# Pairing a minibinder with a strand edge of HypA

The bacterial hydrogenase maturation factor HypA poses a mixed chemical problem. Its exposed strand edge offers backbone hydrogen bonds, but a partner must also accommodate hydrophobic side chains on one face of the sheet and charged ones on the other. All structures and outcomes here are computed predictions, untested by experiment.

Target sequence: MHETALALSILDIIVSKCNESGGRRIDSVRVRIGKAAGVLPDALSFAFDAAKATTVAEKAELVIETVPVGGTCKECKKDFSVQDVQYIFACPLCGSKSFEITSGREMEIVDMEIN

Starting minibinder, 76 residues: PPKRVRFLFVEYFVPEPVDPEAEREARELLEREGAEVEESRMEGPGGERFRVYTVVVDADDDPERIERVRRILRSL

Predicted structure:
Amino acid sequence: MHETALALSILDIIVSKCNESGGRRIDSVRVRIGKAAGVLPDALSFAFDAAKATTVAEKAELVIETVPVGGTCKECKKDFSVQDVQYIFACPLCGSKSFEITSGREMEIVDMEIN
Amino acid sequence: PPKRVRFLFVEYFVPEPVDPEAEREARELLEREGAEVEESRMEGPGGERFRVYTVVVDADDDPERIERVRRILRSL
Repeated sequence: MHETALALSILDIIVSKCNESGGRRIDSVRVRIGKAAGVLPDALSFAFDAAKATTVAEKAELVIETVPVGGTCKECKKDFSVQDVQYIFACPLCGSKSFEITSGREMEIVDMEIN
Repeated sequence: PPKRVRFLFVEYFVPEPVDPEAEREARELLEREGAEVEESRMEGPGGERFRVYTVVVDADDDPERIERVRRILRSL
């Protein structure tokens, strides 16, 4: 299950960063999950909650932001973003099939609050 | 006291094959940002092959660094 492995990776990273920053506990962590990454946010939250209990993150809130699929059209040169889809087959602005996906594939941790 | 720590940890998925010139250029730029970069490979559910770039960078000293790293990765 990808969500369980991802939750463990997030925990390892935030615990390491908390220690480097001199913190004793993690109060929250913000993650951004791309719609094209195939991660279910509720499943990730569940896995995180199960894995955090014996760590400095045991009371941490996992704040998940989803990232819509977005890209840049090579024909009209415009950026686009499409909500609620995993896949894009044509530029939504001009219909060109010549585009590059630039967001929605990533999984990011961007900040945390510690004490 | 409470403290916000700003950093980027990102797993960025690039369909193979990866353009070697683009990868070389991106790695140089990431190194200039002070990023740690590792790569691995992953197979998607339909058998798609991805190069996965795991990038870690501190951003407390430079709030714009996160977005610059995102732009570098998007060049891949």

The binder lays its first strand along target residues Met107 to Ile114. Each variant makes one swap in the incumbent, the best design so far.

## The first strand, near its ends

Binder Phe13 to Pro greatly improves predicted affinity. Near the end of the first strand, proline rests against target Arg105 just as phenylalanine does. Binder Phe50 now also reaches that arginine, while binder Arg4 loses its packing against target Asp111. Proline restricts the backbone and may hold it in a shape suited to the target loop. This variant becomes the incumbent.

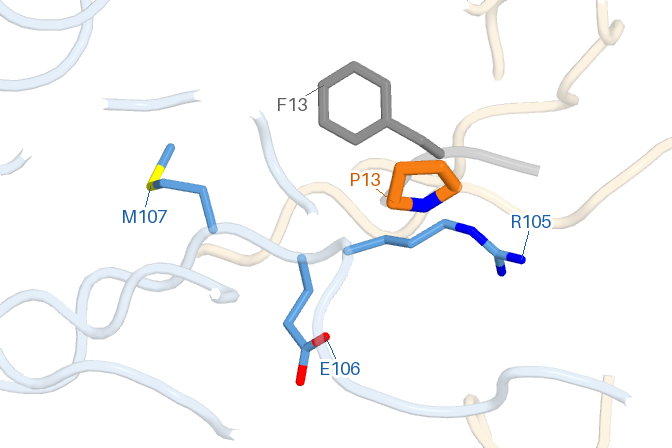
Binder Phe13 (gray) to Pro (orange), with target Arg105, Glu106 and Met107 in blue. Each close-up shows one of several predicted models, with close polar atoms joined by dashes; a bond that most other predictions lack is treated as absent in the text.

With binder Val5 to Pro, modelled engagement falls below the incumbent's. Early in the strand, valine touches target Lys17, Met112 and Ile114 and pairs with the backbone of Met112. Proline, which has no amide hydrogen, loses that hydrogen bond along with the Lys17 contact. Interrupted strand pairing is the likely cost, and Val5 stays.

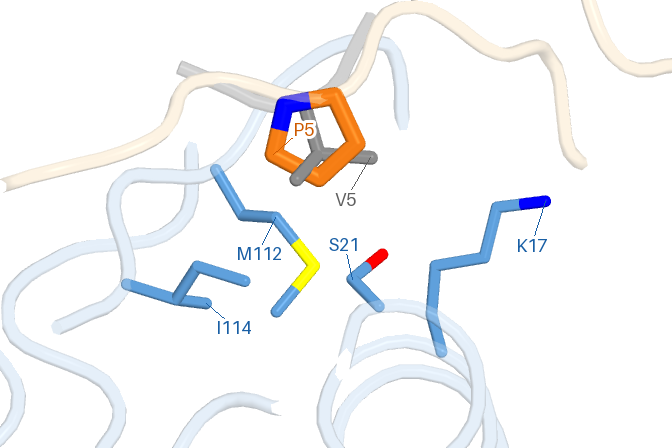
Binder Val5 to Pro, with target Lys17, Ser21, Met112 and Ile114.

Following binder Pro13 to Met, the complex shows much weaker predicted binding. Both residues lie against target Arg105, so the contacts do not explain the drop. Losing proline's backbone constraint is one possible cause.

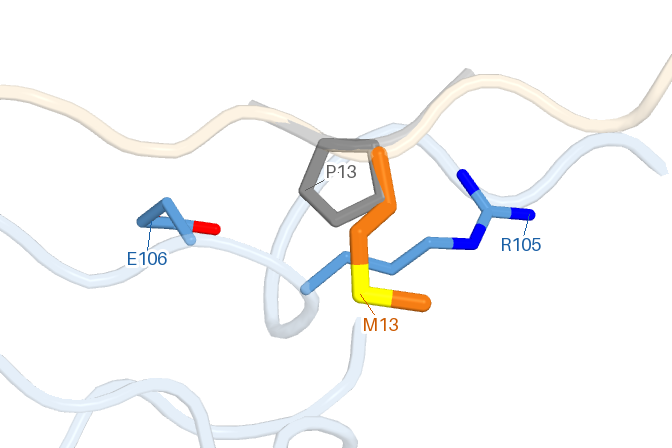
Binder Pro13 to Met, beside target Arg105 and Glu106.

Once binder Val5 to Glu is made, the computed interaction is severely undermined. Glutamate keeps the backbone pairing and adds a hydrogen bond to target Ser21, but gives up the contact with target Lys17. Farther away, binder Tyr12 loses its hydrogen bond to the backbone of target Thr102. The new bond probably cannot repay the cost of placing a charge against the target's hydrophobic Met112 and Ile114.

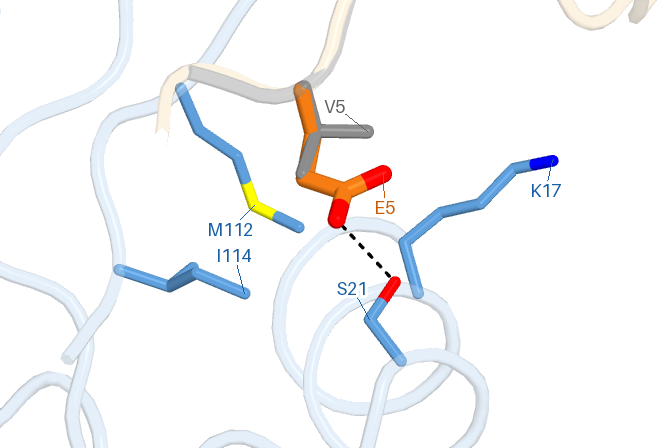
Binder Val5 to Glu, with target Lys17, Ser21, Met112 and Ile114.

## The second helix and the charged face

Binder Arg70 to Leu sharply lowers predicted affinity. From the second helix, arginine forms a salt bridge with target Glu108, although it also lies against the like-charged target Arg32. Leucine removes that possible repulsion and still touches Glu108, but cannot pair with its charge. Binder Leu8, Tyr12 and Pro15 lose contacts too, suggesting that the bridge helps seat this whole side of the binder.

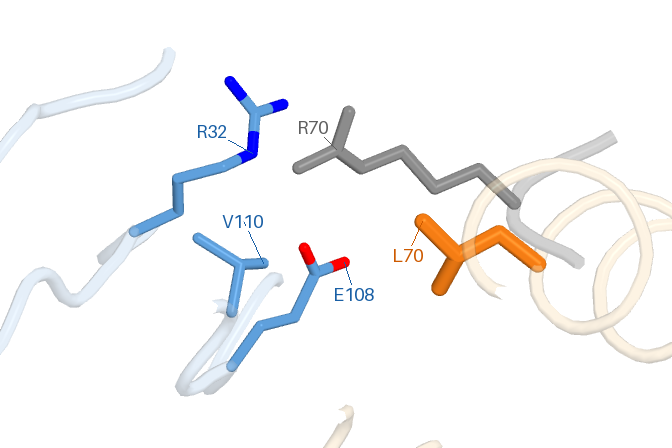
Binder Arg70 to Leu, with target Arg32, Glu108 and Val110.

The swap of binder Arg74 to Met reduces modelled engagement. One turn farther along the helix, arginine only grazes target Thr102 and Ser103. Methionine finds no lasting partner, and binder Pro15 parts from target Arg105. Even a light polar contact may be useful here.

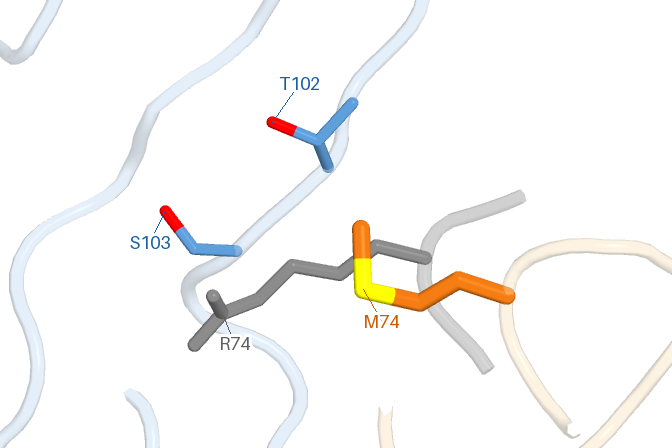
Binder Arg74 to Met, near target Thr102 and Ser103.

Following binder Arg74 to Gly, predicted binding is impaired. Glycine has no side chain to reach target Thr102 or Ser103, and it may loosen the helix. Binder Phe7 gains a contact with target Ile13, but binder Tyr12 and Pro15 lose their holds on target Thr102 and Arg105. The incumbent keeps both helix arginines.

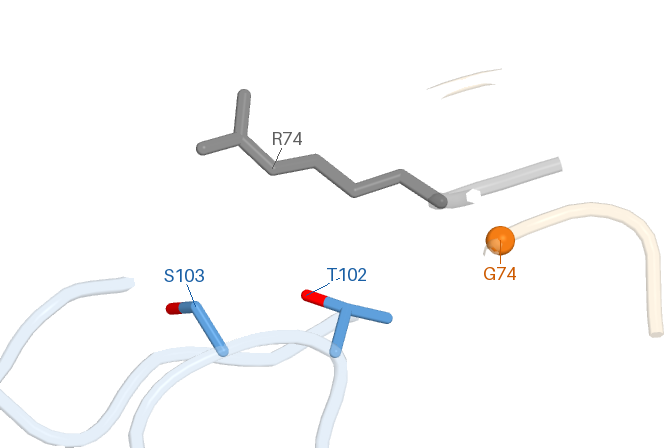
Binder Arg74 to Gly, near target Thr102 and Ser103.

## The middle of the paired strand

Once binder Phe9 to His is made, the computed interaction is strengthened. Phenylalanine touches target Ile13, Met107 and Ile109, whereas histidine retains only the Ile13 contact and the backbone hydrogen bonding to Ile109. The contacts alone do not explain the gain, though a smaller, more polar ring may sit more comfortably here. His9 joins Pro13 in the incumbent.

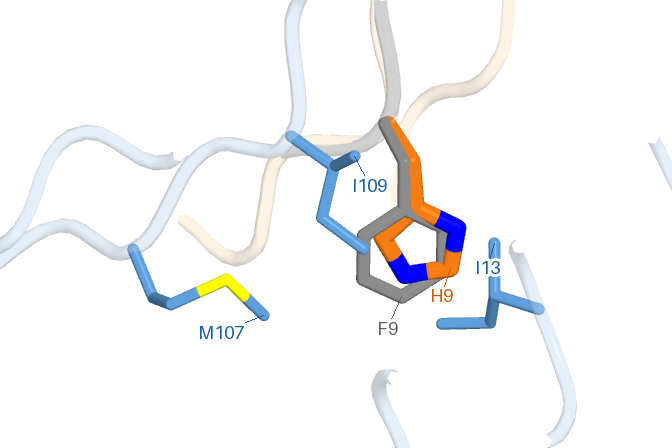
Binder Phe9 to His, with target Ile13, Met107 and Ile109.

Binder Val10 to Tyr makes predicted affinity much worse. Valine sits against target Glu108, and tyrosine extends to target Glu106 as well. Binder His9 gains packing against target Ile109, but binder Arg74 leaves target Thr102 and approaches the positive target Arg32. The large ring may crowd the space beside the binder's helix.

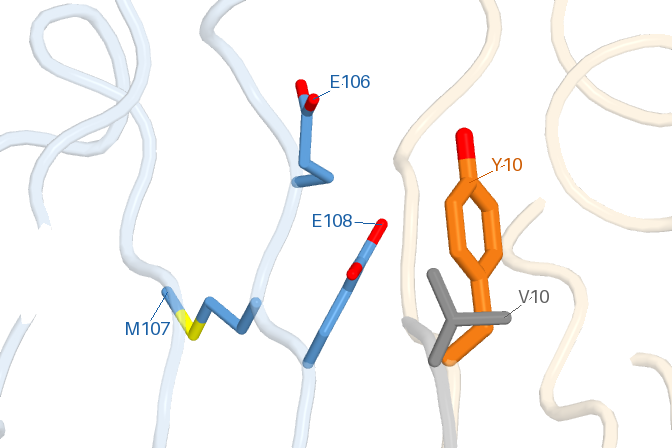
Binder Val10 to Tyr, with target Glu106, Met107 and Glu108.

## The rim of the interface

With binder Pro1 to Ser, modelled engagement is comparable to the incumbent's. Either residue merely brushes target Ile114 and Asn115, so this chain end probably contributes little. Pro1 is retained.

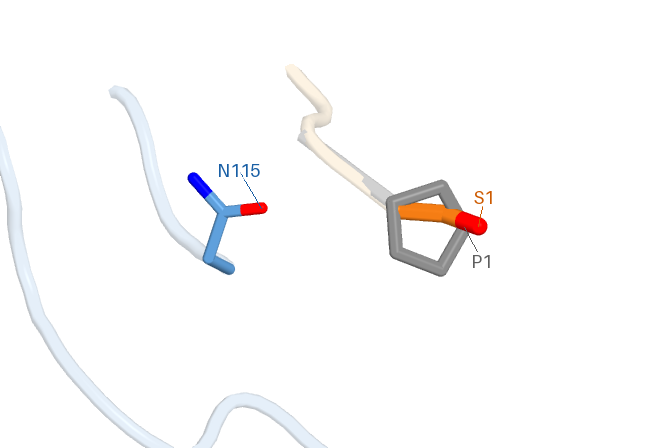
Binder Pro1 to Ser, near target Asn115.

Following binder Arg74 to Tyr, the complex is predicted to bind less well. In the current incumbent, arginine rests on target Thr102. Tyrosine trades this for contact with target Ser103 and a hydrogen bond to target Glu106. Methionine, glycine and tyrosine all remove a positive charge, which may matter near this acidic stretch of the target.

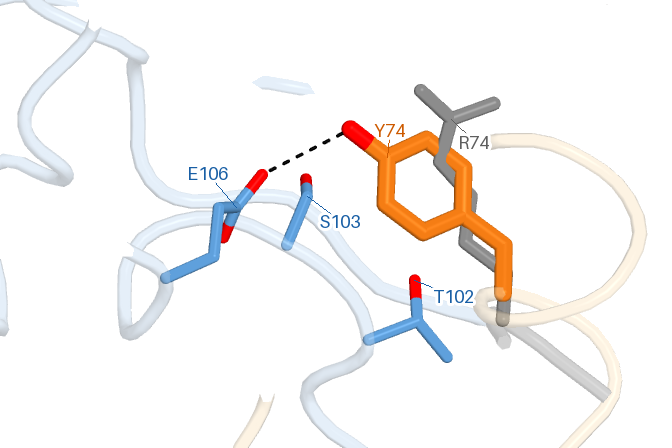
Binder Arg74 to Tyr, with target Thr102, Ser103 and Glu106.

## Facing the target helix

Once binder Phe7 to Glu is made, the computed interaction is roughly preserved. In the first strand, phenylalanine touches target Lys17, Ile109, Asp111 and Met112 and pairs with the backbone of target Val110. Glutamate keeps only Lys17, forming a salt bridge with it as binder Asp58 loses its own. The new charge pair may offset the lost contacts, but without a clear gain Phe7 stays.

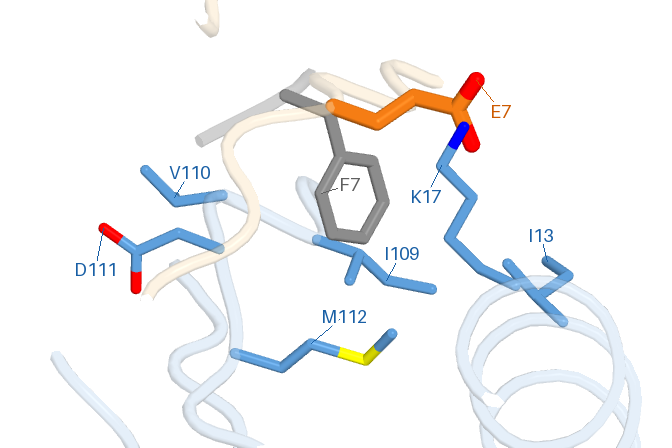
Binder Phe7 to Glu, with target Ile13, Lys17 and Ile109 through Met112.

Binder His9 to Trp lowers predicted affinity. Tryptophan keeps histidine's contacts and adds packing against target Leu6, Ser9 and Ile109, while binder Val5 loses touch with target Lys17. The bulky ring may nudge the target helix away, so more contact need not mean a better fit.

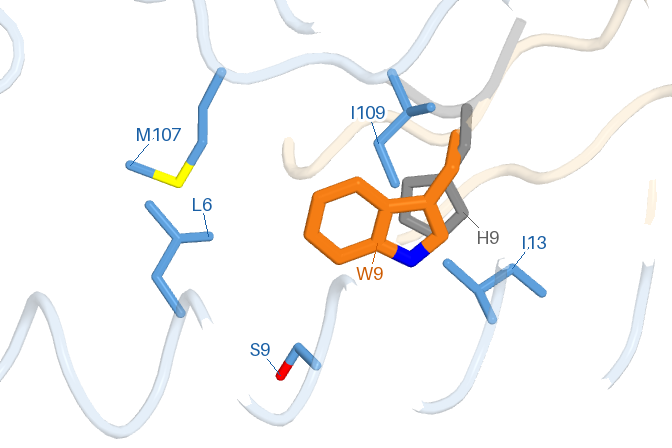
Binder His9 to Trp, with target Leu6, Ser9, Ile13, Met107 and Ile109.

## Beside the target loop

The swap of binder Pro13 to Tyr reduces modelled engagement. Tyrosine meets target Arg105 as proline does, leaving no change in contacts to account for the result. Like the original phenylalanine, it supplies an aromatic ring without locking the backbone.

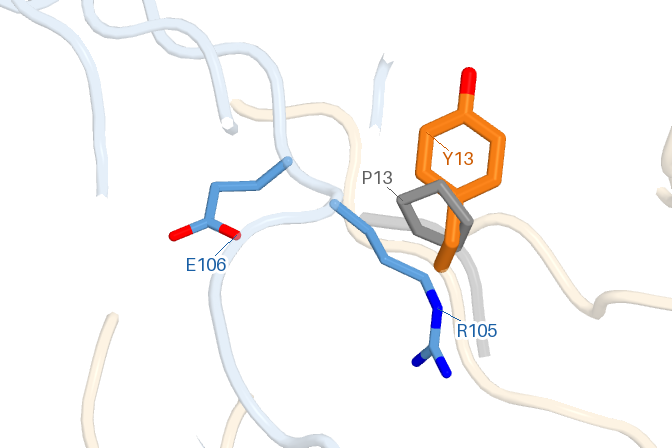
Binder Pro13 to Tyr, beside target Arg105 and Glu106.

Following binder Pro13 to Gln, predicted binding is greatly impaired. Contact with target Arg105 persists, although binder Arg74 slips off target Thr102. Aromatic, flexible nonpolar and polar side chains all trail proline, which points to backbone shape as its likely advantage.

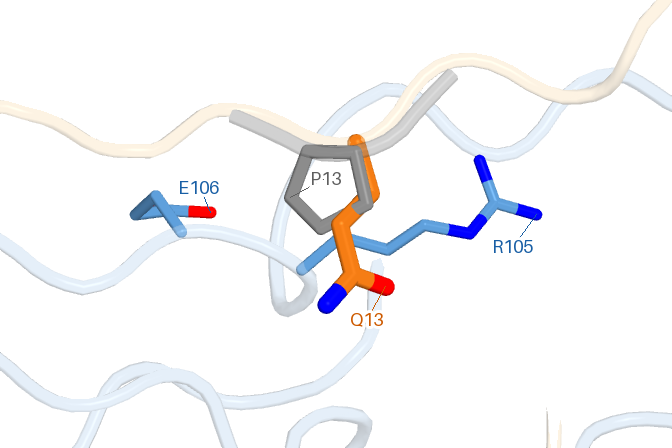
Binder Pro13 to Gln, beside target Arg105 and Glu106.

## Both faces of the paired strand

Once binder His9 to Ile is made, the computed interaction is much weaker. Isoleucine preserves the contact with target Ile13 and the pairing with target Ile109. On either side, however, binder Val5 and Glu11 lose packing against target Lys17 and Met107, respectively. A side chain branched close to the backbone may fit here less well than a flat ring.

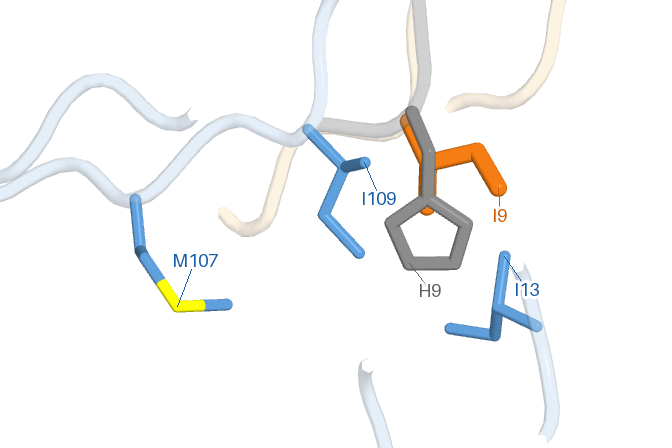
Binder His9 to Ile, with target Ile13, Met107 and Ile109.

Binder Val10 to Ile leaves predicted affinity about the same. Isoleucine keeps the contact with target Glu108 and also reaches target Glu106. It shares valine's strand-favoring branched shape, which probably explains the tolerance. The incumbent keeps Val10.

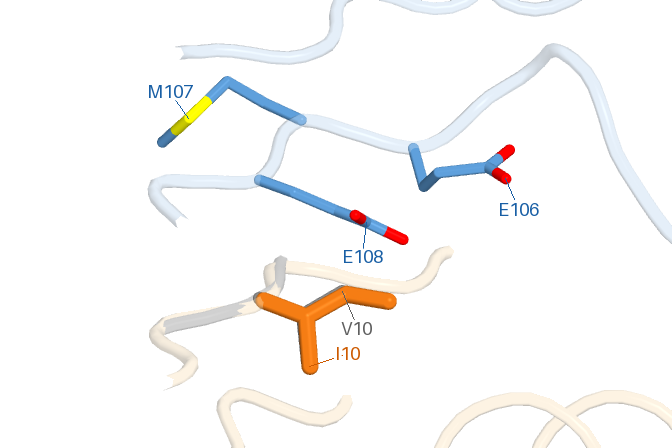
Binder Val10 to Ile, with target Glu106, Met107 and Glu108.

With binder Val10 to Asn, modelled engagement falls far below the incumbent's. Asparagine adds a hydrogen bond to target Glu108, yet binder Glu11, Tyr12 and Pro15 lose contacts with target Met107, Thr102 and Arg105, respectively. Asparagine is a poorer strand former than valine and may unsettle the segment that follows it.

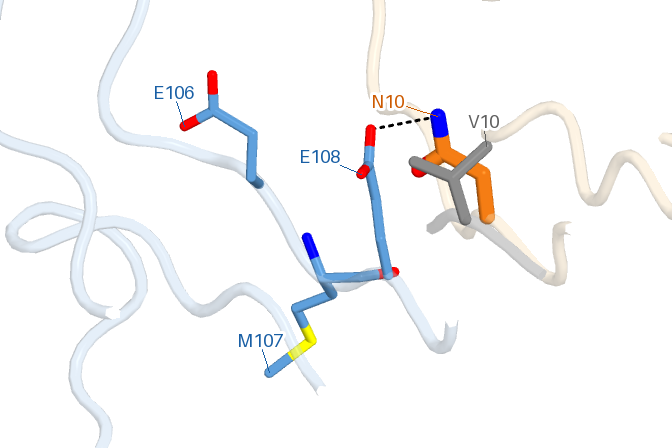
Binder Val10 to Asn, with target Glu106, Met107 and Glu108.

Following binder Phe7 to Arg, predicted binding is essentially unchanged. Arginine gives up phenylalanine's packing and backbone pairing along the target strand. It stays against the like-charged target Lys17 and forms a salt bridge with target Glu20, which may compensate. Phe7 remains in place.

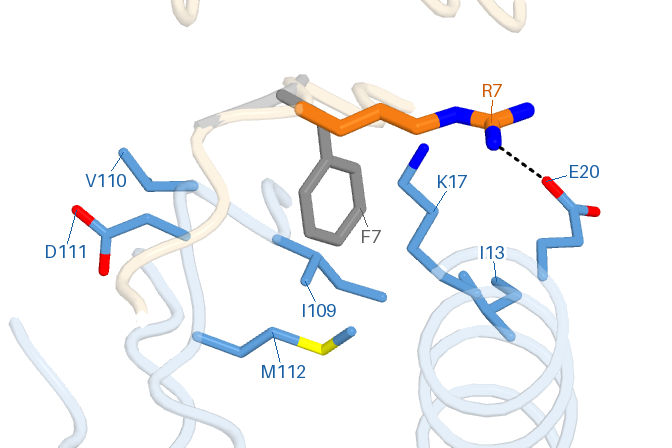
Binder Phe7 to Arg, with target Ile13, Lys17, Glu20 and Ile109 through Met112.

## The interface as a whole

The best design carries Phe13 to Pro and Phe9 to His, and its predicted binding is far better than that of the starting design.

Final sequence: PPKRVRFLHVEYPVPEPVDPEAEREARELLEREGAEVEESRMEGPGGERFRVYTVVVDADDDPERIERVRRILRSL

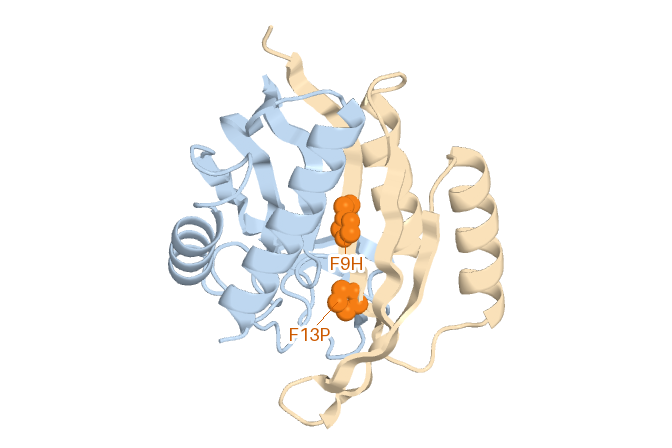
The final complex, with the target in pale blue, the binder in pale orange and binder Pro13 and His9 as orange spheres.

The predictions favor a binder strand that pairs with HypA's edge through positions 3, 5, 7, 9 and 11. Of the residues tried, binder position 5 does best with nonpolar valine, position 9 with histidine's compact ring, position 10 with branched valine or isoleucine, and position 13 with proline beside target Arg105. On the binder's helix, arginine is favored at 70, where it pairs with target Glu108, and at 74, near target Thr102. Binder position 7 accepts phenylalanine or either charge, and position 1 tolerates serine.

The swaps to avoid, by these predictions, are proline or a negative charge at binder position 5, an oversized or branched side chain at 9, a large ring or poor strand former at 10, and the loss of Pro13 or either helix arginine. An extra hydrogen bond or wider contact is worth little when it disturbs the fit of neighboring residues.